# Fitting a helical minibinder to a metal-sulfur cluster assembly factor

How does a small helical protein hold on to a surface where opposite charges sit side by side, and where nonpolar side chains are scattered among helices and loops? Any polar group it covers gives up water and needs a partner in return. That was the problem posed by this site on a metal-sulfur cluster assembly factor from Gemmatimonadota.

The target sequence was: MPHASGGRDRWSEPLPERPDDGDAALRAALDEVLDPELPISVMELGLVYGVAFRDGTASVDLTFTATACPCMDFIKQDVRDRIAMEPWVNSVEINEVWDPPWTTARISEAGRGKLKALGVGA

The starting binder, 69 residues long, was: SSLFRMYLYLYKTKGPERALDYVYQYFKKNGLTKEDAIAAFKEIARRLAKIDPEGARIVEEEVKEQEAQ

A model of the two together, with the target as the first chain:
Amino acid sequence: MPHASGGRDRWSEPLPERPDDGDAALRAALDEVLDPELPISVMELGLVYGVAFRDGTASVDLTFTATACPCMDFIKQDVRDRIAMEPWVNSVEINEVWDPPWTTARISEAGRGKLKALGVGA
Amino acid sequence: SSLFRMYLYLYKTKGPERALDYVYQYFKKNGLTKEDAIAAFKEIARRLAKIDPEGARIVEEEVKEQEAQ
């Protein structure tokens, strides 16, 4: 084999290809976007009401808690930035949605576990 | 920085392989250089050494491997 030493060369690996299921790939990417204050994703907090990938455009329906209103622009920018990292995404649309209002019922089981581990709501 | 915060989050939730991949993909997507990514890893390792020495060693080994090439 011509490669005799060294480990995996991640830098030389190609960027990820466009997935068969763009919506699922967008949800996975959004699970890497954190709340500004908590190490919990916007997906786990139930802030993403919907995603759609079509014709190179990623569309994200995003909501906010009443206490998150001052951070809305930062969260929208973080969502936009993370989605734009995908090489197969050409543009990002962020749609603010407030109906139905967000409630704690939307927090995922994983998100609830992280909140409990942090002592939030104790 | 936001890169360190994301690295730590991915490392703790999805493991070191995904966290390393994230940094490389970030720099490649943004048209930056391998040397820039290695410099970022050195800073990540420096910050991790105070809070997670094992995590720091993993990053240091990645840097060592890349500089040996």
């Amino acid at each position: 084999m011509p490669h005799a030493s060294g480990g995996r060369d991640r830098w030389s690996e190609p960027l990820p290809e466009r997935p068969d299921d763009g919506d699922a790939a967008l949800r996975a990417a959004l699970d890497e976007v954190l709340d500004p204050e908590l190490p919990i994703s916007v997906m786990e907090l139930g802030l993403v009401y919907g995603v759609a990938f079509r014709d190179g455009t990623a569309s994200v329906d995003l909501t906010f808690t009443a206490t998150a209103c001052p951070c809305m622009d930062f969260i929208k920018q973080d969502v936009r930035d993370r989605i734009a990292m995908e090489p197969w995404v050409n543009s990002v649309e962020i749609n603010e949605v407030w109906d139905p209002p967000w409630t704690t019922a939307r927090i995922s089981e994983a998100g609830r576990g992280k909140l409990k581990a942090l002592g939030v709501g104790a | 920085s936001s890169l360190f915060r994301m690295y730590l989050y991915l490392y703790k939730t999805k493991g070191p392989e995904r966290a390393l991949d994230y940094v490389y993909q970030y720099f490649k997507k943004n048209g930056l250089t391998k040397e820039d990514a290695i410099a970022a890893f050195k800073e990540i390792a420096r910050r991790l050494a105070k809070i997670d020495p094992e995590g720091a060693r993993i990053v240091e080994e990645e840097v060592k491997e890349q500089e040996a090439q």

Nothing here was measured at the bench: both the structures and the changes in binding were computed. Each mutant was made from the best design so far, the working design, and compared with it.

## 1. Y26L

Y26L, in the binder's second helix, was predicted to be neutral. The tyrosine had rested against target M85, whereas the shorter leucine found no lasting partner. The binder's first helix meanwhile traded contacts with target E32, D35 and K114 for D78, D81 and R82, perhaps in compensation. The starting sequence remained the working design.

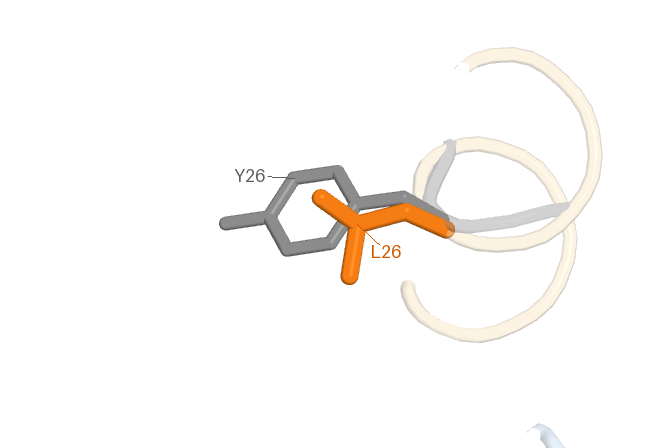
Y26L, with the old binder laid onto the new pose, the old side chain gray and the new one orange; target residues, blue in these close-ups, were too distant to draw. The close-ups each come from a single predicted structure, whose polar contacts are dashed; a bond that most other predictions lack is treated as absent in the text.

## 2. L20F

L20F, also in helix 2, scored level with the working design and was not kept. Leucine and phenylalanine both lay against target R10. An aromatic ring can interact favorably with arginine, but here it apparently offered no advantage.

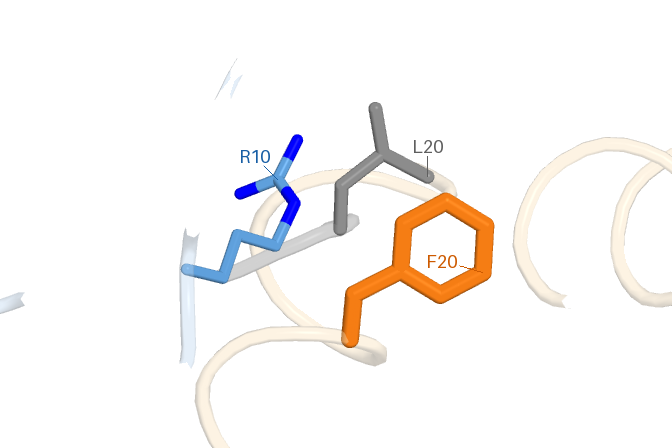
L20F beside target R10.

## 3. R5Y + E65S

With R5Y + E65S, predicted binding hardly moved, and neither edit was retained. In helix 1, binder R5 had touched target L34 and hydrogen-bonded to the backbone of D35; tyrosine held neither. In helix 4, the glutamate had only grazed target G7, and serine was similarly peripheral.

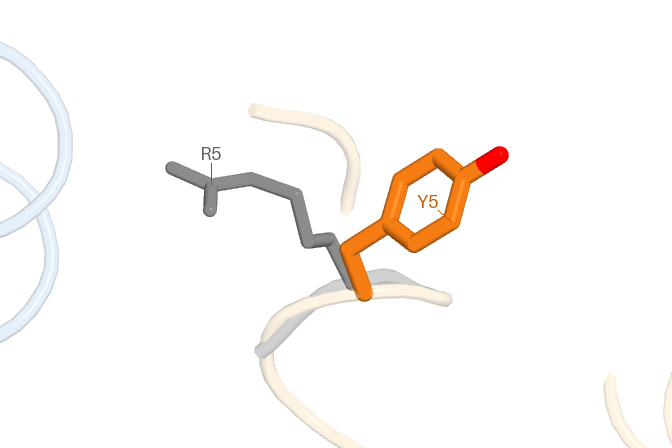
R5Y, with the old binder laid onto the new pose and no target residue near enough to draw.

## 4. D21S + K28R

The helix 2 pair D21S + K28R was also predicted to be neutral and was set aside. Serine gave up salt bridges to target R8 and R10, but removed a negative charge near target E13, so the effects may have partly cancelled. Arginine did what lysine had done, hydrogen-bonding to the backbone of target W11 and E13 while lying along W11 and L15.

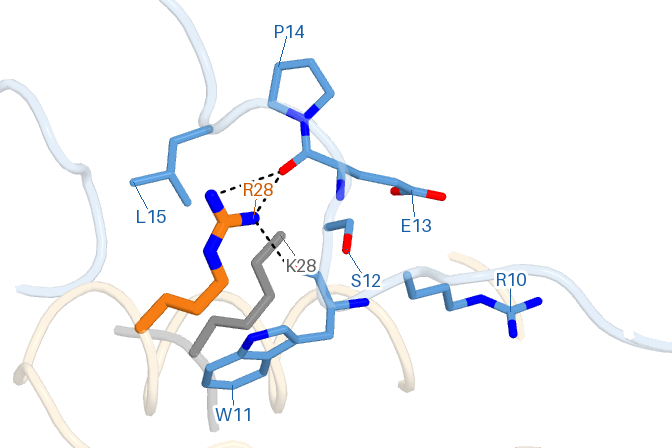
K28R against the target stretch from R10 to L15.

## 5. L10K

By the model, L10K in helix 1 was no more or less likely to bind, so leucine stayed. Its contact with target E32 became a salt bridge, but the lysine also sat near the positive charge of target R82, and the binder shifted. Repulsion plausibly offset the new attraction.

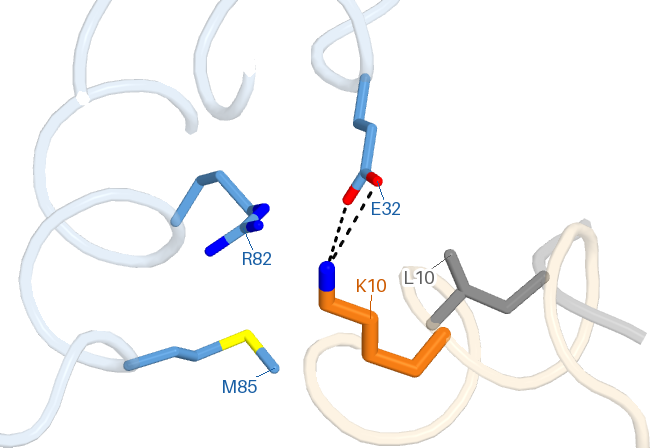
L10K with target E32, R82 and M85.

## 6. R5K + Y24R

R5K + Y24R was predicted to impair binding and was dropped. Binder R5 had contacted target L34 and D35, and Y24, in helix 2, had leaned on target R10 and W11. The mutant could not be placed reliably. A new arginine beside target R10 might have been repelled, although the two edits could not be judged separately.

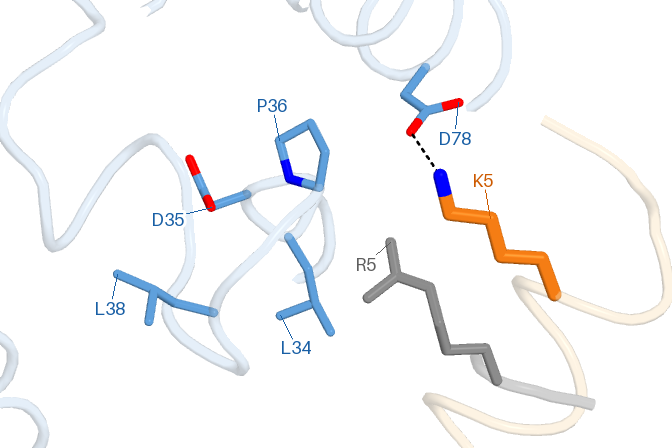
R5K with target L34, D35, P36, L38 and D78.

## 7. K14R + K34G

K14R + K34G scored about the same as the working design, which stood. In helix 1, arginine preserved the lysine's salt bridge to target E32. In helix 3, glycine lost the contact with target W11, suggesting that this contact was dispensable, at least in this pairing.

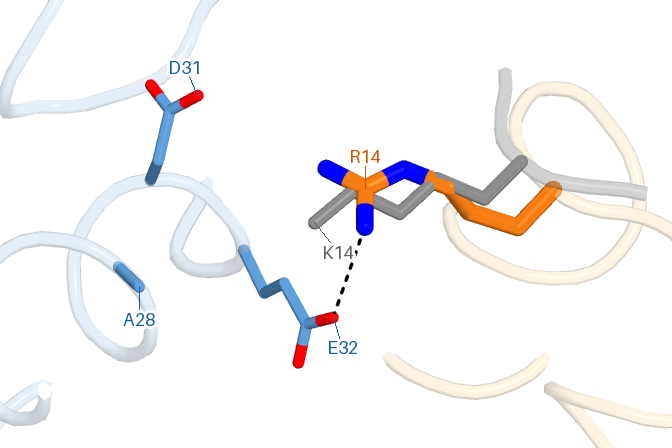
K14R near target A28, D31 and E32.

## 8. K34D

With K34D, the modelled interface deteriorated, and the edit was discarded. The lysine had lain against target W11, but the mutant's placement was too uncertain to assign contacts. Since glycine had been tolerated, the likelier trouble was the added carboxylate, perhaps because target D9 was nearby.

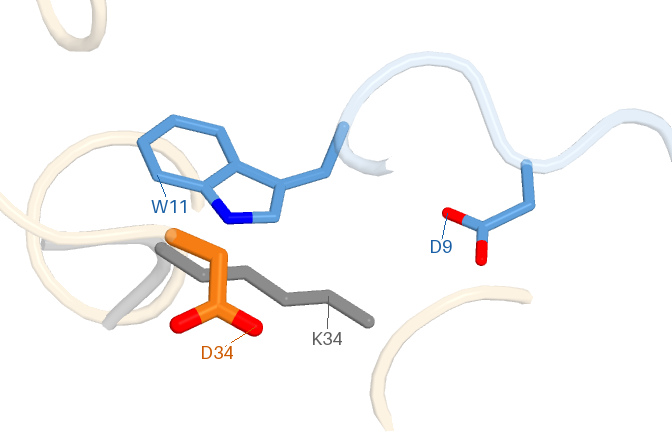
K34D, with the mutant laid onto the earlier design's pose, near target D9 and W11.

## 9. K34W

K34W scored below the working design and was not adopted. No dependable arrangement emerged to replace the lysine's contact with target W11. Two tryptophans can stack, but the bulky, rigid ring may simply have been hard to accommodate here.

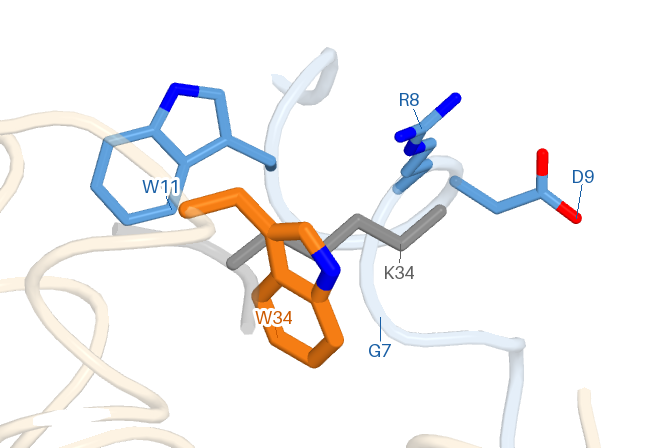
K34W with target G7, R8, D9 and W11.

## 10. K28V

K28V was predicted to be neutral, leaving the working design unchanged. Valine could not make the lysine's hydrogen bonds to the target backbone, yet it still nestled against target W11 and L15. That nonpolar contact seemed to be enough.

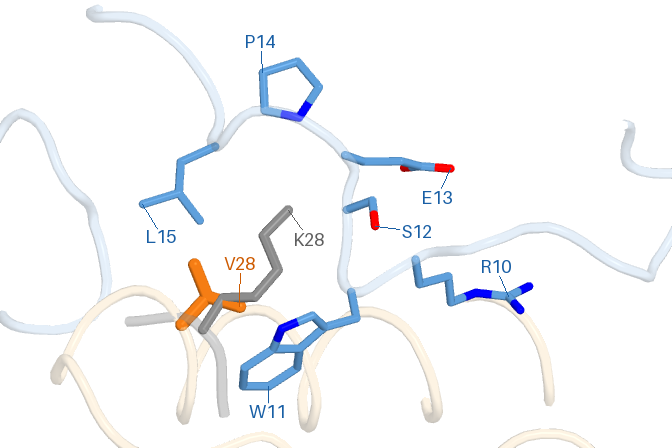
K28V alongside target R10 through L15.

## 11. K28S

K28S was predicted to be deleterious and was rejected. Lysine had engaged target W11, E13 and L15, whereas the serine mutant had no trustworthy docking position. Lysine, arginine and valine all offer more hydrocarbon than serine, so the simplest inference was that this position needed nonpolar surface.

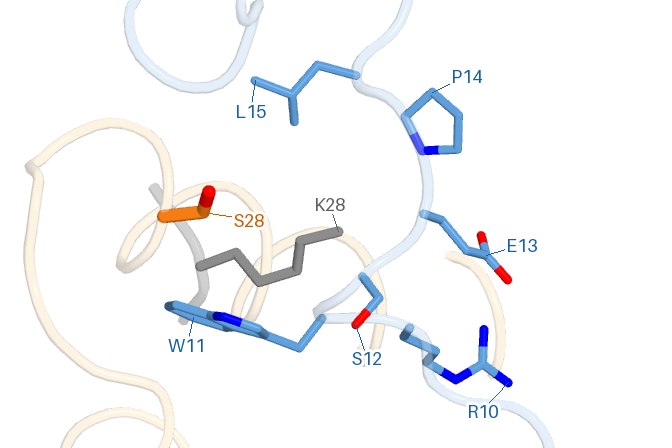
K28S alongside target R10 through L15.

## 12. L20A + Y26F

L20A + Y26F left predicted binding essentially unchanged and went no further. Even alanine still reached target R10, while phenylalanine lost the tyrosine's steady contact with target M85. Taken with the earlier edits, both binder positions appeared forgiving of nonpolar replacements.

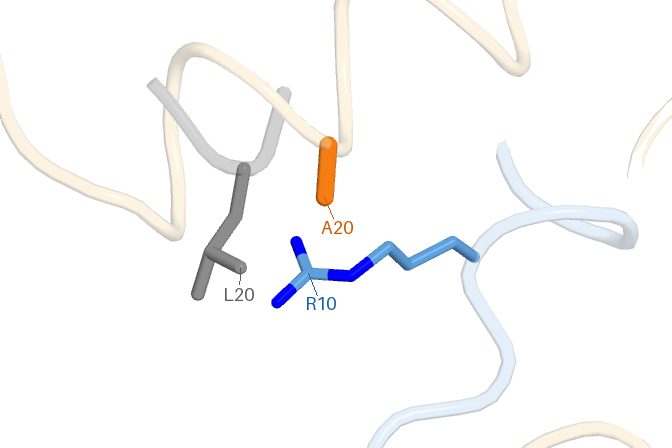
L20A beside target R10.

## 13. Y22W

Y22W, in helix 2, scored on a par with the working design and was not carried forward. Tyrosine had sat against target M85, which tryptophan only brushed. The larger ring had not produced a closer fit.

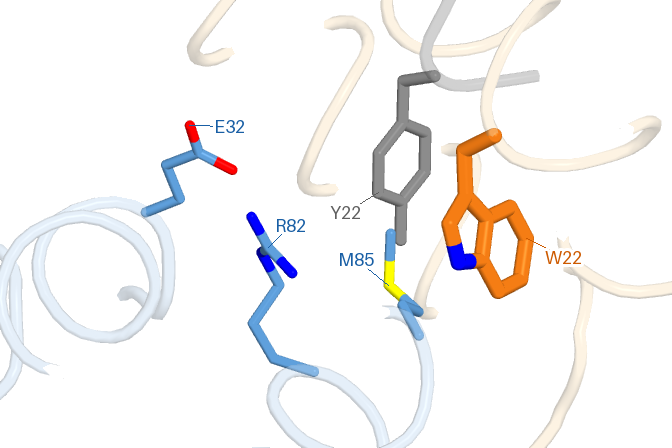
Y22W with target E32, R82 and M85.

## 14. E17D + Q25W

With E17D + Q25W, the modelled interface improved, and this mutant became the working design. Both edits lay in helix 2. Aspartate kept the salt bridge to target R10 but lost the one to R8. Tryptophan kept the glutamine's contacts with target L15 and P16 and added P87, while binder M6 moved from target E32 to D81 and M85.

Proline rings make good partners for an aromatic face, so the tryptophan was an appealing explanation. Neither edit was tried alone, however, and the credit belonged to the pair.

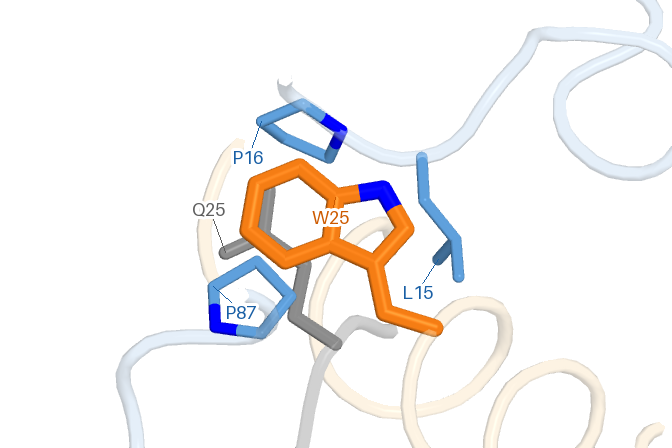
Q25W with target L15, P16 and P87.

## 15. Y24H

Y24H was predicted to improve binding greatly, and it joined E17D + Q25W in the working design. Histidine touched target R10 and W11, just as tyrosine had, so its partners alone did not explain the gain. The new contacts appeared in helix 1: binder L3 met target M85, binder M6 met target R82, and binder Y9 left target M85 to hydrogen-bond with D78. The smaller ring may have let the whole binder settle more favorably.

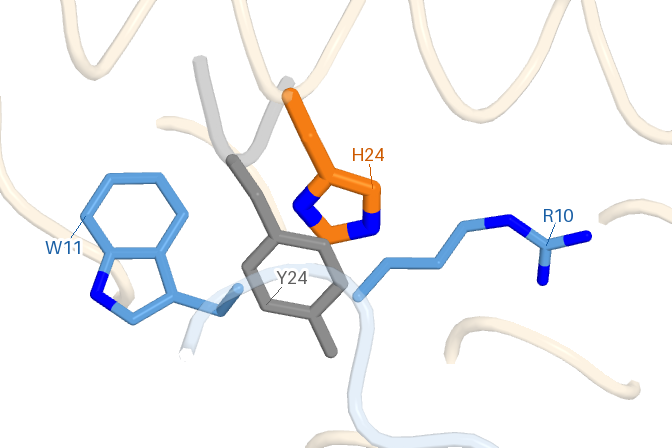
Y24H against target R10 and W11.

## 16. L32F

L32F, in a binder loop, was predicted to be neutral and was left out. Leucine had only skimmed target W11, and phenylalanine did no more, as might be expected at the edge of an interface.

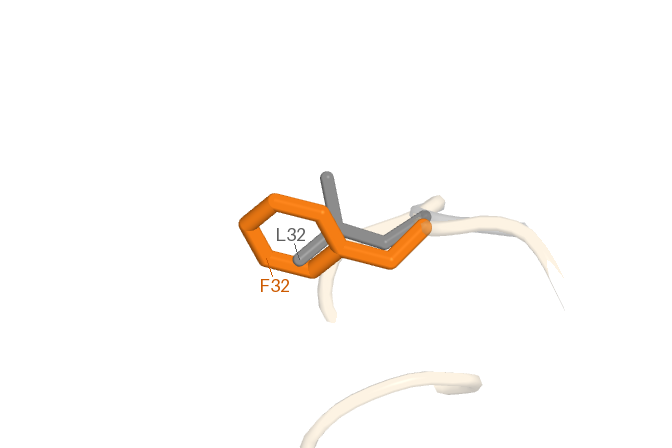
L32F, with no target residue near enough to draw.

## 17. D21N + E65N

D21N + E65N scored far below the working design and was discarded. At binder position 21, salt bridges to target R8 and R10 gave way to a hydrogen bond with R10. Binder E65 had by now formed hydrogen bonds to target S5 and the backbone of G7; asparagine lost them, though it still touched G7. The helix 1 contacts gained with Y24H also disappeared.

Serine had been tolerated at each position, but in separate mutants of the starting design, where E65 was hardly engaged. The acids may have mattered more in the later interface, or losing both may have been too much; a penalty from asparagine itself also remained possible.

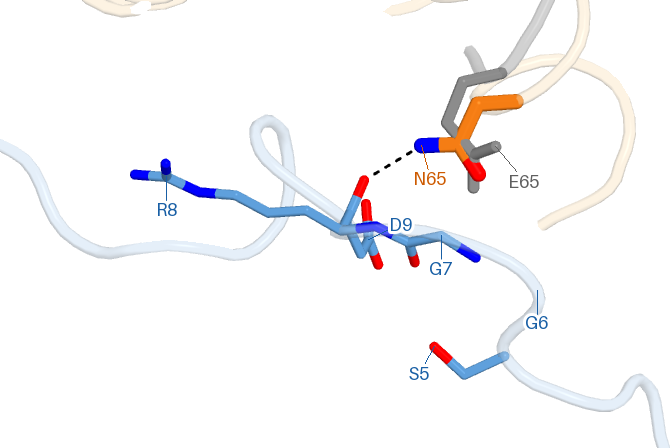
E65N beside target S5, G6, G7, R8 and D9.

## What this target wanted from a binder

The best design was mutant 15, carrying E17D + Y24H + Q25W. It scored far above the start, and its interface was predicted with confidence.

Its sequence was: SSLFRMYLYLYKTKGPDRALDYVHWYFKKNGLTKEDAIAAFKEIARRLAKIDPEGARIVEEEVKEQEAQ

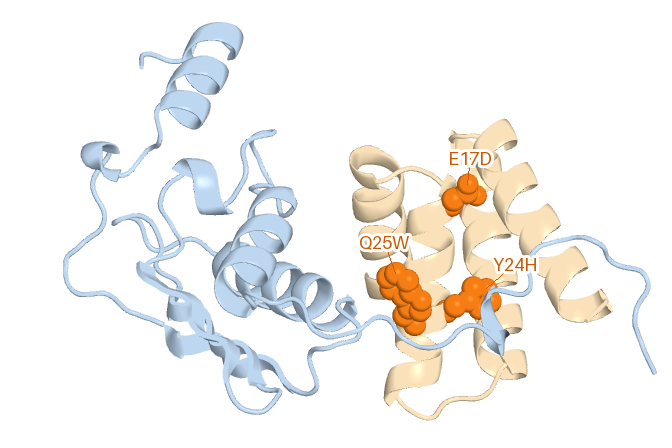
The final complex, with the target pale blue, the binder pale orange and the side chains that differ from the start as orange spheres.

The predictions favored an interface built around binder helix 2. Histidine at position 24, against target R10 and W11, was the clearest single gain. Tryptophan at 25, spanning target L15, P16 and P87, was favored together with aspartate at 17. Binder position 28 appeared to need enough hydrocarbon to lie against target W11, with hydrogen bonds optional in the starting design.

Around that center, the favored model set binder D17, D21 and E62 against target R10, with binder E65 holding the target loop at S5 and G7. Binder L3, M6, L10, Y22 and Y26 gathered around target M85, and binder R5 and K14 paired with target D78 and E32, respectively. Several of these positions were never varied, so their roles rested on the modelled structure alone.

The predictions argued against serine at binder position 28, aspartate or tryptophan at 34, the pair R5K + Y24R and, most strongly, D21N + E65N. Larger side chains at 20, 22 and 32 brought no predicted benefit. Overall, they favored well-fitted rings in the middle of helix 2, supported by acids facing the target's N-terminal arginines.